# Tuning an antibody Fv against UPF0235 protein DCX07_04440

The target is UPF0235 protein DCX07_04440 from Planctomycetota, or possibly one domain of it. All structures and outcomes here are computed predictions, not laboratory measurements.

Target sequence: MRQQAGGVVVAVKAVPGASRDRVVGVLGDCLKIATSTAAEKGKANRALAAALADVLGVSPKSVELVSGPTSPRKEFLVTGLSADEARRRLTEA

Starting Fv: VH: QVQLVQSGAEVKKPGASVKVSCKAFGYTIGDNSIHWVRQAPGQGLEWVGWIFRRDDDTNYAQKFQGRVTMTRDTSISTAYMELSRLRSDDTAVYYCARYKILINGFDIWGQGTMVTVSS VL: DIQMTQSPSSVSASVGDRVTIACRASESISSYLNWYQQRPGKAPQLLIYAASRLQSGVPSRFSGSGSGTDFTLTINSLQPEDFATYYCQQSYNEVPTFGGGTKLEIK

Predicted structure:
Amino acid sequence: MRQQAGGVVVAVKAVPGASRDRVVGVLGDCLKIATSTAAEKGKANRALAAALADVLGVSPKSVELVSGPTSPRKEFLVTGLSADEARRRLTEA
Amino acid sequence: QVQLVQSGAEVKKPGASVKVSCKAFGYTIGDNSIHWVRQAPGQGLEWVGWIFRRDDDTNYAQKFQGRVTMTRDTSISTAYMELSRLRSDDTAVYYCARYKILINGFDIWGQGTMVTVSS
Amino acid sequence: DIQMTQSPSSVSASVGDRVTIACRASESISSYLNWYQQRPGKAPQLLIYAASRLQSGVPSRFSGSGSGTDFTLTINSLQPEDFATYYCQQSYNEVPTFGGGTKLEIK
Repeated sequence: MRQQAGGVVVAVKAVPGASRDRVVGVLGDCLKIATSTAAEKGKANRALAAALADVLGVSPKSVELVSGPTSPRKEFLVTGLSADEARRRLTEA
Repeated sequence: QVQLVQSGAEVKKPGASVKVSCKAFGYTIGDNSIHWVRQAPGQGLEWVGWIFRRDDDTNYAQKFQGRVTMTRDTSISTAYMELSRLRSDDTAVYYCARYKILINGFDIWGQGTMVTVSS
Repeated sequence: DIQMTQSPSSVSASVGDRVTIACRASESISSYLNWYQQRPGKAPQLLIYAASRLQSGVPSRFSGSGSGTDFTLTINSLQPEDFATYYCQQSYNEVPTFGGGTKLEIK
């Protein structure tokens, strides 16, 4: 995770095989999100953002894709949350 | 210290139900998913299912669909697994385990609850 | 589901020996592989996560290696308290699966 003005950038790696989209772990600098959503690009990215918002305890509206729309590795900006607070919330999950 | 403490051993007849409790100490039980894993005598570990952190969503292994219900009562820091229509091959020790997303694994396990199903 | 195959199913060894236990996944799981120790009559305990990282409090004689489909747990200089059954477990997807276990018996 890296701090930016107005929020924190979180790297995500999507993996298949879930019944619902959920943060299921970490690998290196990425949160691993198991996904249930078909390969439809916009719907898949919205589902990932919602899963990230859930684990961080923020509104889905605070989570924006900023890199990797067609890549399994994506980056999201989470506004209104510091990197330290994001890290604390993830440590508890 | 963080602990998961399970209810005591149960003896049941075929067709009955059992409800095993798993009480959390030292952390807020809703912060983590709780998985249930069973072990028949002399056998390996078999995943039963989980209850998701922060809500009541669940996921069960296919062989248990329709017979297992996992719940959580945050007011008493306790998770539950109820297994119905018991058969002799449900005889096992049932474990609850805390999942931690940053370590990709189960860091704390309950001591286990022996459930014996005999006619 | 991803199937995990452990070998051997049991091994006998002496105190001081080096023991290696294998775990193979039916498809690539990257490094999402954990090892648990279960002493007789006790709950499993996490030994190693992410294929090679030791859990806090685990003696350094334990090590893990591998990625993809093939993984190993190594115990150097076996101690009497290491008499236990060892399980691998994948956490690559939402449905975890366990290997069949390797029972380590001391001669």

Residues are numbered sequentially along each chain, without an antibody numbering scheme.

In the starting design, CDR-H3 lies along the target's strand at Val24, Gly25 and Val26 and reaches its C-terminal end, from Leu90 to Ala93. CDR-H2 meets a charged patch formed by target Arg20, Arg22 and Asp54, while CDR-H1 sits near target Glu92. The light chain touches target Ala18, Arg22, Leu27 and Lys32. This design is the first running best, and a mutation is carried forward only if it improves the prediction.

## 1. Heavy Y99N

Our model estimates that heavy Y99N sharply diminishes binding. Heavy Tyr99, in CDR-H3, rests against target Val24 and hydrogen-bonds to its backbone. With asparagine there, the model cannot place the antibody reliably. The shorter side chain probably lacks the reach and bulk to stand in for the ring.

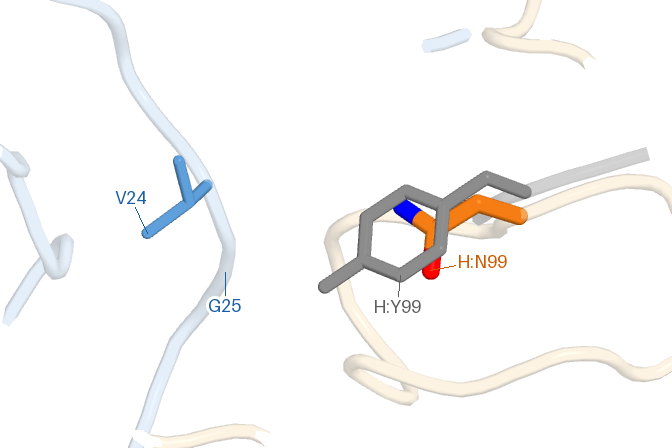
Heavy Y99N near target Val24 and Gly25, with the old side chain gray, the new one orange and target residues blue. Each close-up shows one of several predicted models, with close polar atoms joined by dashes; the text goes by what most predictions agree on, which may be fewer bonds.

## 2. Heavy N59L

With heavy N59L, the mutant is predicted to roughly match the running best. Neither asparagine nor leucine makes a lasting target contact from this CDR-H2 position. Elsewhere, heavy Asp57 loses its salt bridge to target Arg20 and heavy Tyr99 its packing on target Val24, at no clear cost.

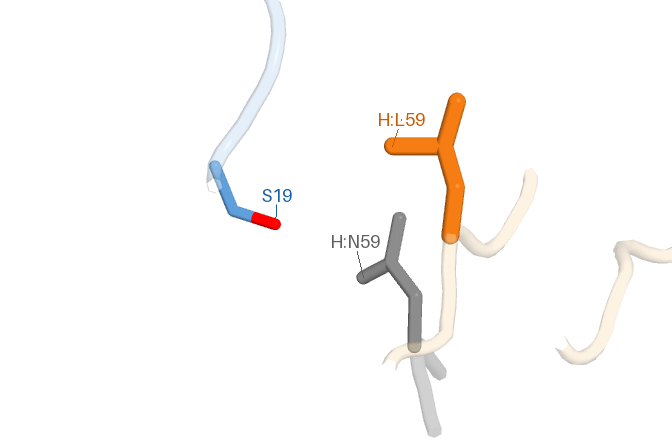
Heavy N59L, shown with target Ser19.

## 3. Heavy D31K

Heavy D31K leaves predicted binding steady. In CDR-H1, heavy Asp31 sits near the like-charged target Glu92, and lysine turns that pairing into a salt bridge. Bridges also form from heavy Arg54 to target Asp54 and from heavy Asp55 to target Arg20. However, heavy Tyr99 and Asn104 lose their packing against the target strand. The gains and losses may cancel, and surface salt bridges often add little because water competes for the charges.

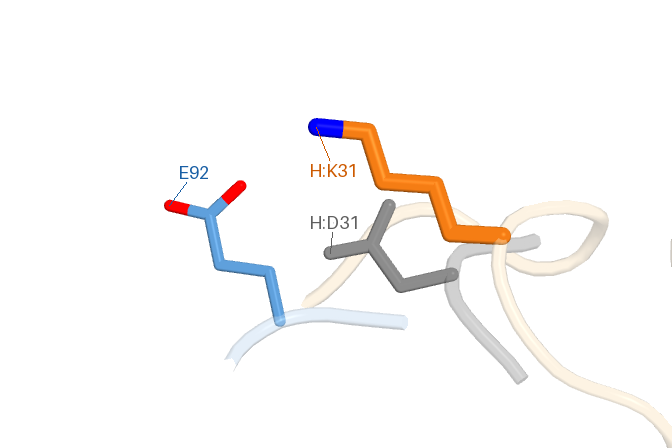
Heavy D31K beside target Glu92.

## 4. Heavy R53E

The model estimates that heavy R53E greatly weakens binding. Heavy Arg53, in CDR-H2, forms a salt bridge with target Asp54 and leans on target Val55. The mutant has no dependable docked structure, plausibly because glutamate puts a negative charge opposite another negative charge.

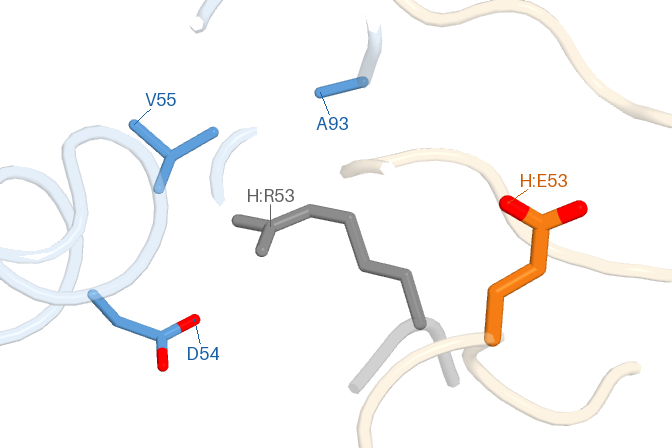
Heavy R53E laid onto the earlier design's pose, with target Asp54, Val55 and Ala93.

## 5. Heavy I101L

If heavy I101L is made, the running best is expected to be about equalled. Leucine preserves this CDR-H3 residue's packing on target Val24, Gly25 and Ala93, along with the main-chain hydrogen bond to Ala93. It also reaches target Val23, whose backbone gains a hydrogen bond from heavy Arg53, while heavy Tyr99 loses its packing on Val24. Either isomer seems to fit, and isoleucine stays.

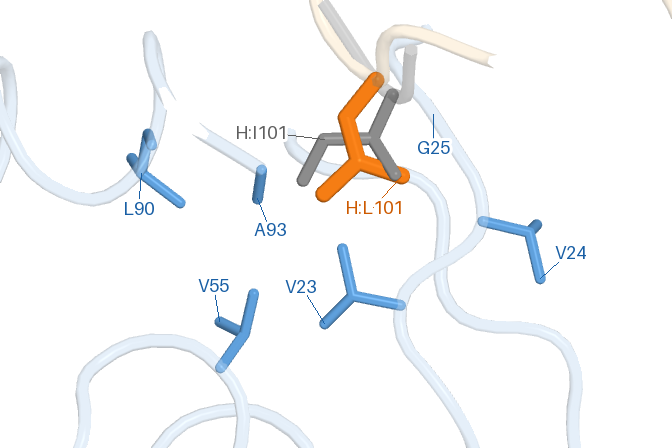
Heavy I101L among target Val23, Val24, Gly25 and Ala93.

## 6. Light Y92A

Light Y92A makes little difference to computed binding. Light Tyr92, in CDR-L3, hydrogen-bonds to target Lys32 through its own backbone, and alanine does the same, which may explain why the ring is dispensable here. Elsewhere, heavy Asp55 gains a salt bridge to target Arg20, heavy Asp57 stops packing on that arginine, and light Glu94 loses its bridge to target Arg22.

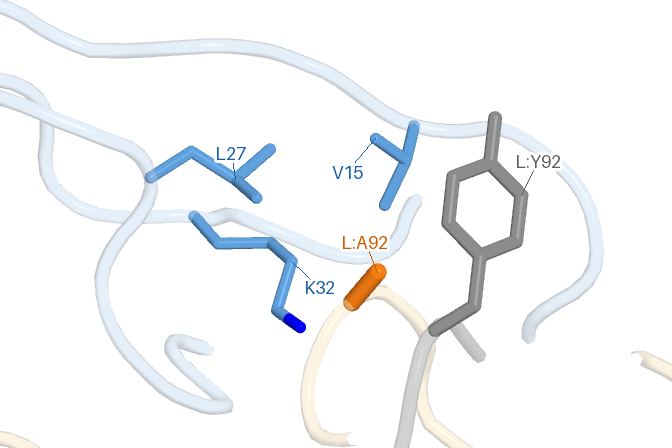
Light Y92A with target Val15, Leu27 and Lys32.

## 7. Light N93L

Our model estimates that light N93L does not appreciably change binding. Both side chains merely graze target Lys32 from CDR-L3, so leucine apparently has little surface to bury. The starting design remains the running best.

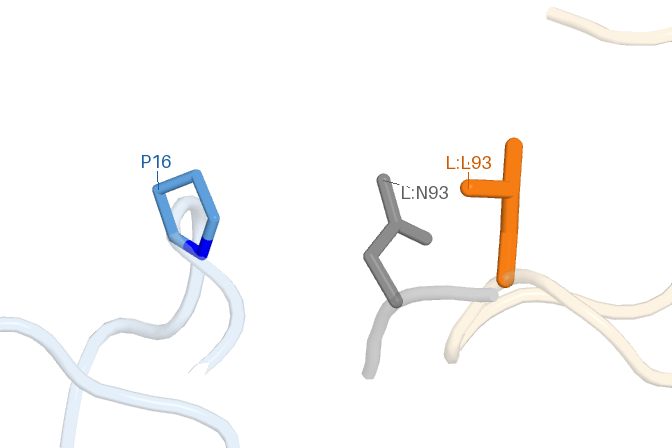
Light N93L, shown with target Pro16.

## 8. Heavy L102M

With heavy L102M, the mutant is predicted to outperform the running best. Heavy Leu102, in CDR-H3, lies against target Leu90 and Thr91, whereas methionine contacts Val26 and Leu90. Its longer, unbranched chain may fit better between these nonpolar residues of strand and helix. Heavy Asp55 also gains a salt bridge to target Arg20, though that bridge appears in earlier mutants without net benefit. L102M is carried forward.

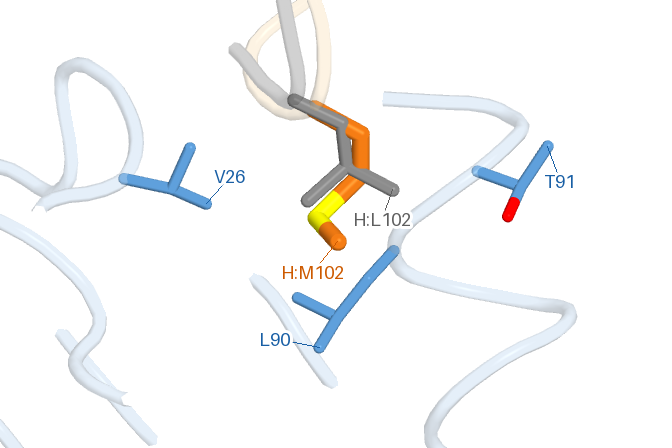
Heavy L102M with target Val26, Leu90 and Thr91.

## 9. Heavy Y99R

Heavy Y99R makes predicted binding deteriorate severely against the new running best. It removes the tyrosine that packs against target Val24 and bonds to its backbone, and no trustworthy complex emerges. Arginine has length and can donate hydrogen bonds, yet it fails as asparagine does. This suggests that the site prefers an uncharged aromatic ring.

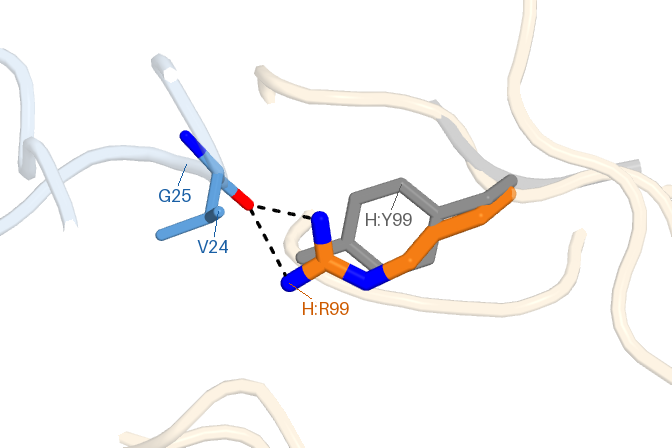
Heavy Y99R near target Val24 and Gly25.

## 10. Heavy R53Y

The model estimates a large loss of binding for heavy R53Y. The antibody's placement becomes uncertain, so new contacts cannot be read. Tyrosine could in principle cover target Val55 as arginine does, but it has no positive charge to offer target Asp54.

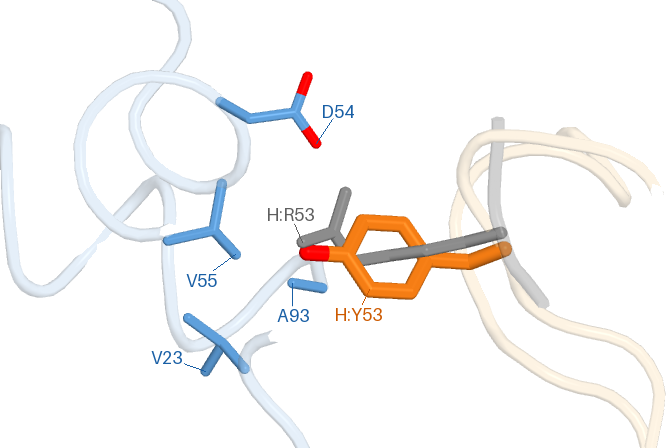
Heavy R53Y with target Val23, Asp54, Val55 and Ala93.

## 11. Heavy R53M

If heavy R53M is made, the running best is expected to remain the better binder. Methionine keeps neither the salt bridge to target Asp54 nor the contact with Val55, although heavy Lys100 gains a hydrogen bond to the backbone of target Glu92. The loss is smaller than with glutamate or tyrosine, perhaps because a flexible, neutral chain avoids both repulsion and crowding.

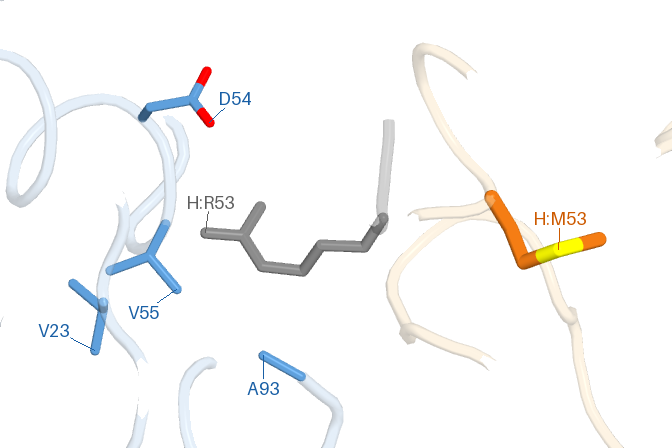
Heavy R53M with target Val23, Asp54, Val55 and Ala93.

## 12. Heavy F52R

Heavy F52R sends computed binding far below the running best. Heavy Phe52, in CDR-H2, lies against target Arg22, and aromatic rings are good partners for arginine's flat, charged group. The mutant yields no reliable binding arrangement, possibly because it brings positive charges together.

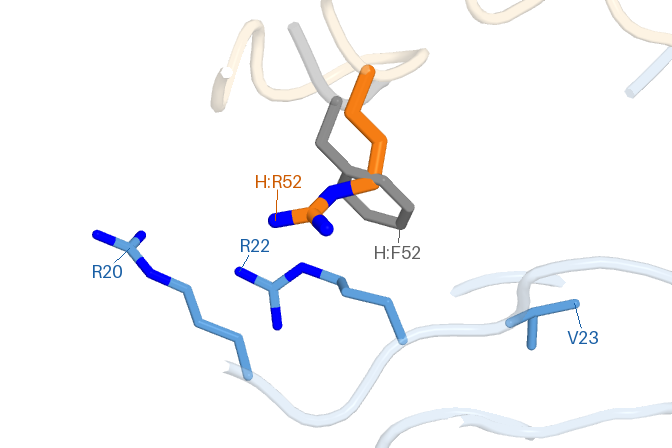
Heavy F52R near target Arg20, Arg22 and Val23.

## 13. Heavy F52N

Our model estimates that heavy F52N diminishes binding. Asparagine only brushes target Arg22. New packing of heavy Ile101 on target Val23 and a hydrogen bond from light Glu94 to the backbone of target Ala18 do not make up the difference. Read alongside F52R, this suggests that losing the ring is costly and that adding a positive charge costs more.

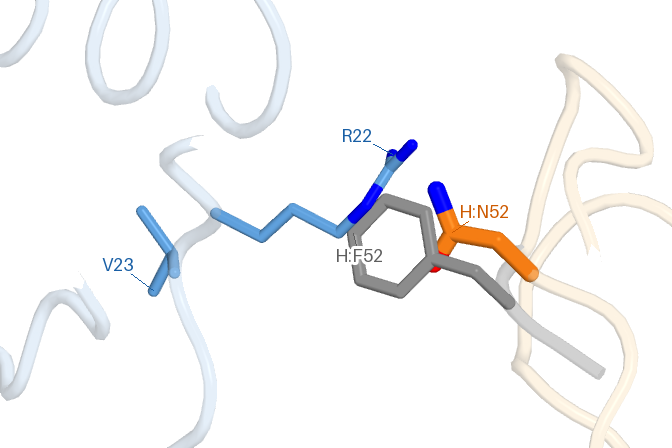
Heavy F52N near target Arg22 and Val23.

## 14. Light Y32N

With light Y32N, the mutant is predicted to bind better than the running best. In that design, light Tyr32 of CDR-L1 rests on target Val26 and Leu27 and hydrogen-bonds to the backbone of Gly28. Asparagine trades these contacts for a hydrogen bond to the Val26 backbone, and the bridge from heavy Asp55 to target Arg20 disappears. A compact amide may suit the strand better, but the contacts alone do not explain the gain. Y32N is kept alongside heavy L102M.

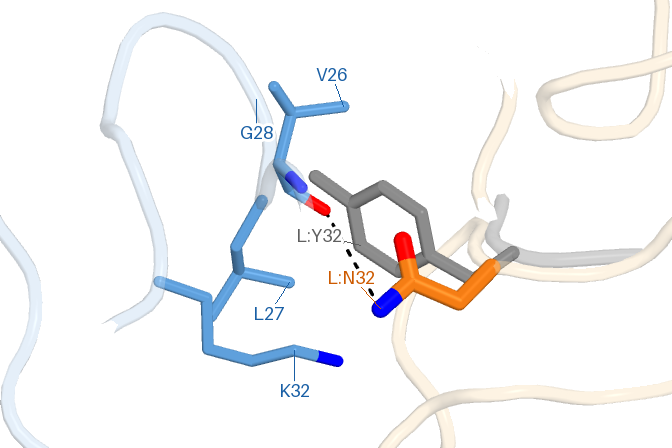
Light Y32N with target Val26, Leu27, Gly28 and Lys32.

## 15. Heavy S33E

Heavy S33E improves predicted binding over the running best. Heavy Ser33, in CDR-H1, has no consistent partner, whereas glutamate lies against target Arg22 and forms a salt bridge with it. Added reach and complementary charge are the likely reasons.

The surrounding contacts shift too. Heavy Trp50 and Phe52 now touch target Arg20, and heavy Asp55 regains its bridge to it. Heavy Asp57 gives up its bridge to target Arg22, and light Ser91 its backbone hydrogen bond to target Lys32. S33E is kept.

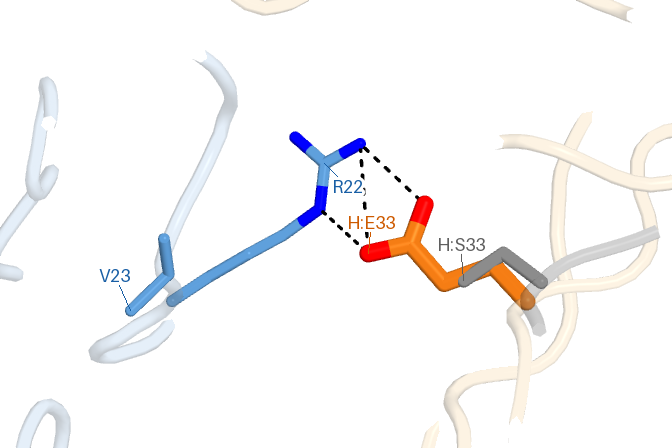
Heavy S33E beside target Arg22 and Val23.

## The final design

The best design combines heavy S33E/L102M with light Y32N. It is predicted to bind far better than the start, and its interface is modelled with confidence.

Final Fv: VH: QVQLVQSGAEVKKPGASVKVSCKAFGYTIGDNEIHWVRQAPGQGLEWVGWIFRRDDDTNYAQKFQGRVTMTRDTSISTAYMELSRLRSDDTAVYYCARYKIMINGFDIWGQGTMVTVSS VL: DIQMTQSPSSVSASVGDRVTIACRASESISSNLNWYQQRPGKAPQLLIYAASRLQSGVPSRFSGSGSGTDFTLTINSLQPEDFATYYCQQSYNEVPTFGGGTKLEIK

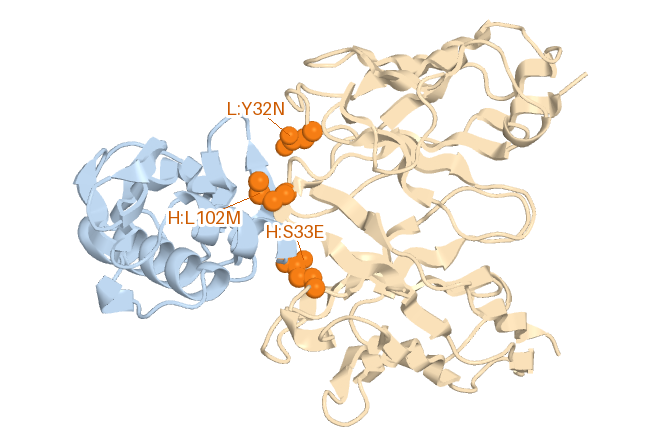
The whole final complex, with the target pale blue, the binder pale orange and the side chains of heavy S33E/L102M and light Y32N as orange spheres.

## What this target wants from a binder

The predictions favor aromatic and acidic side chains around target Arg20 and Arg22. Heavy Phe52 and Glu33 have direct support from the mutants, while the roles of heavy Trp50, Asp55 and Asp57 rest on modelled contacts alone. Opposite target Asp54, they favor the long, positive heavy Arg53 over every replacement tried.

Along the target's strand and C-terminal helix, they favor nonpolar packing combined with hydrogen bonds to the backbone. That means tyrosine at heavy 99, isoleucine or leucine at heavy 101, the flexible methionine at heavy 102, and the small, polar asparagine at light 32.

The substitutions tried at heavy 31 and 59 and light 92 and 93 offer no clear predicted gain. The changes to avoid are removing the ring at heavy 52 or 99, giving up the positive charge at heavy 53, and placing a like charge against target Arg22 or Asp54.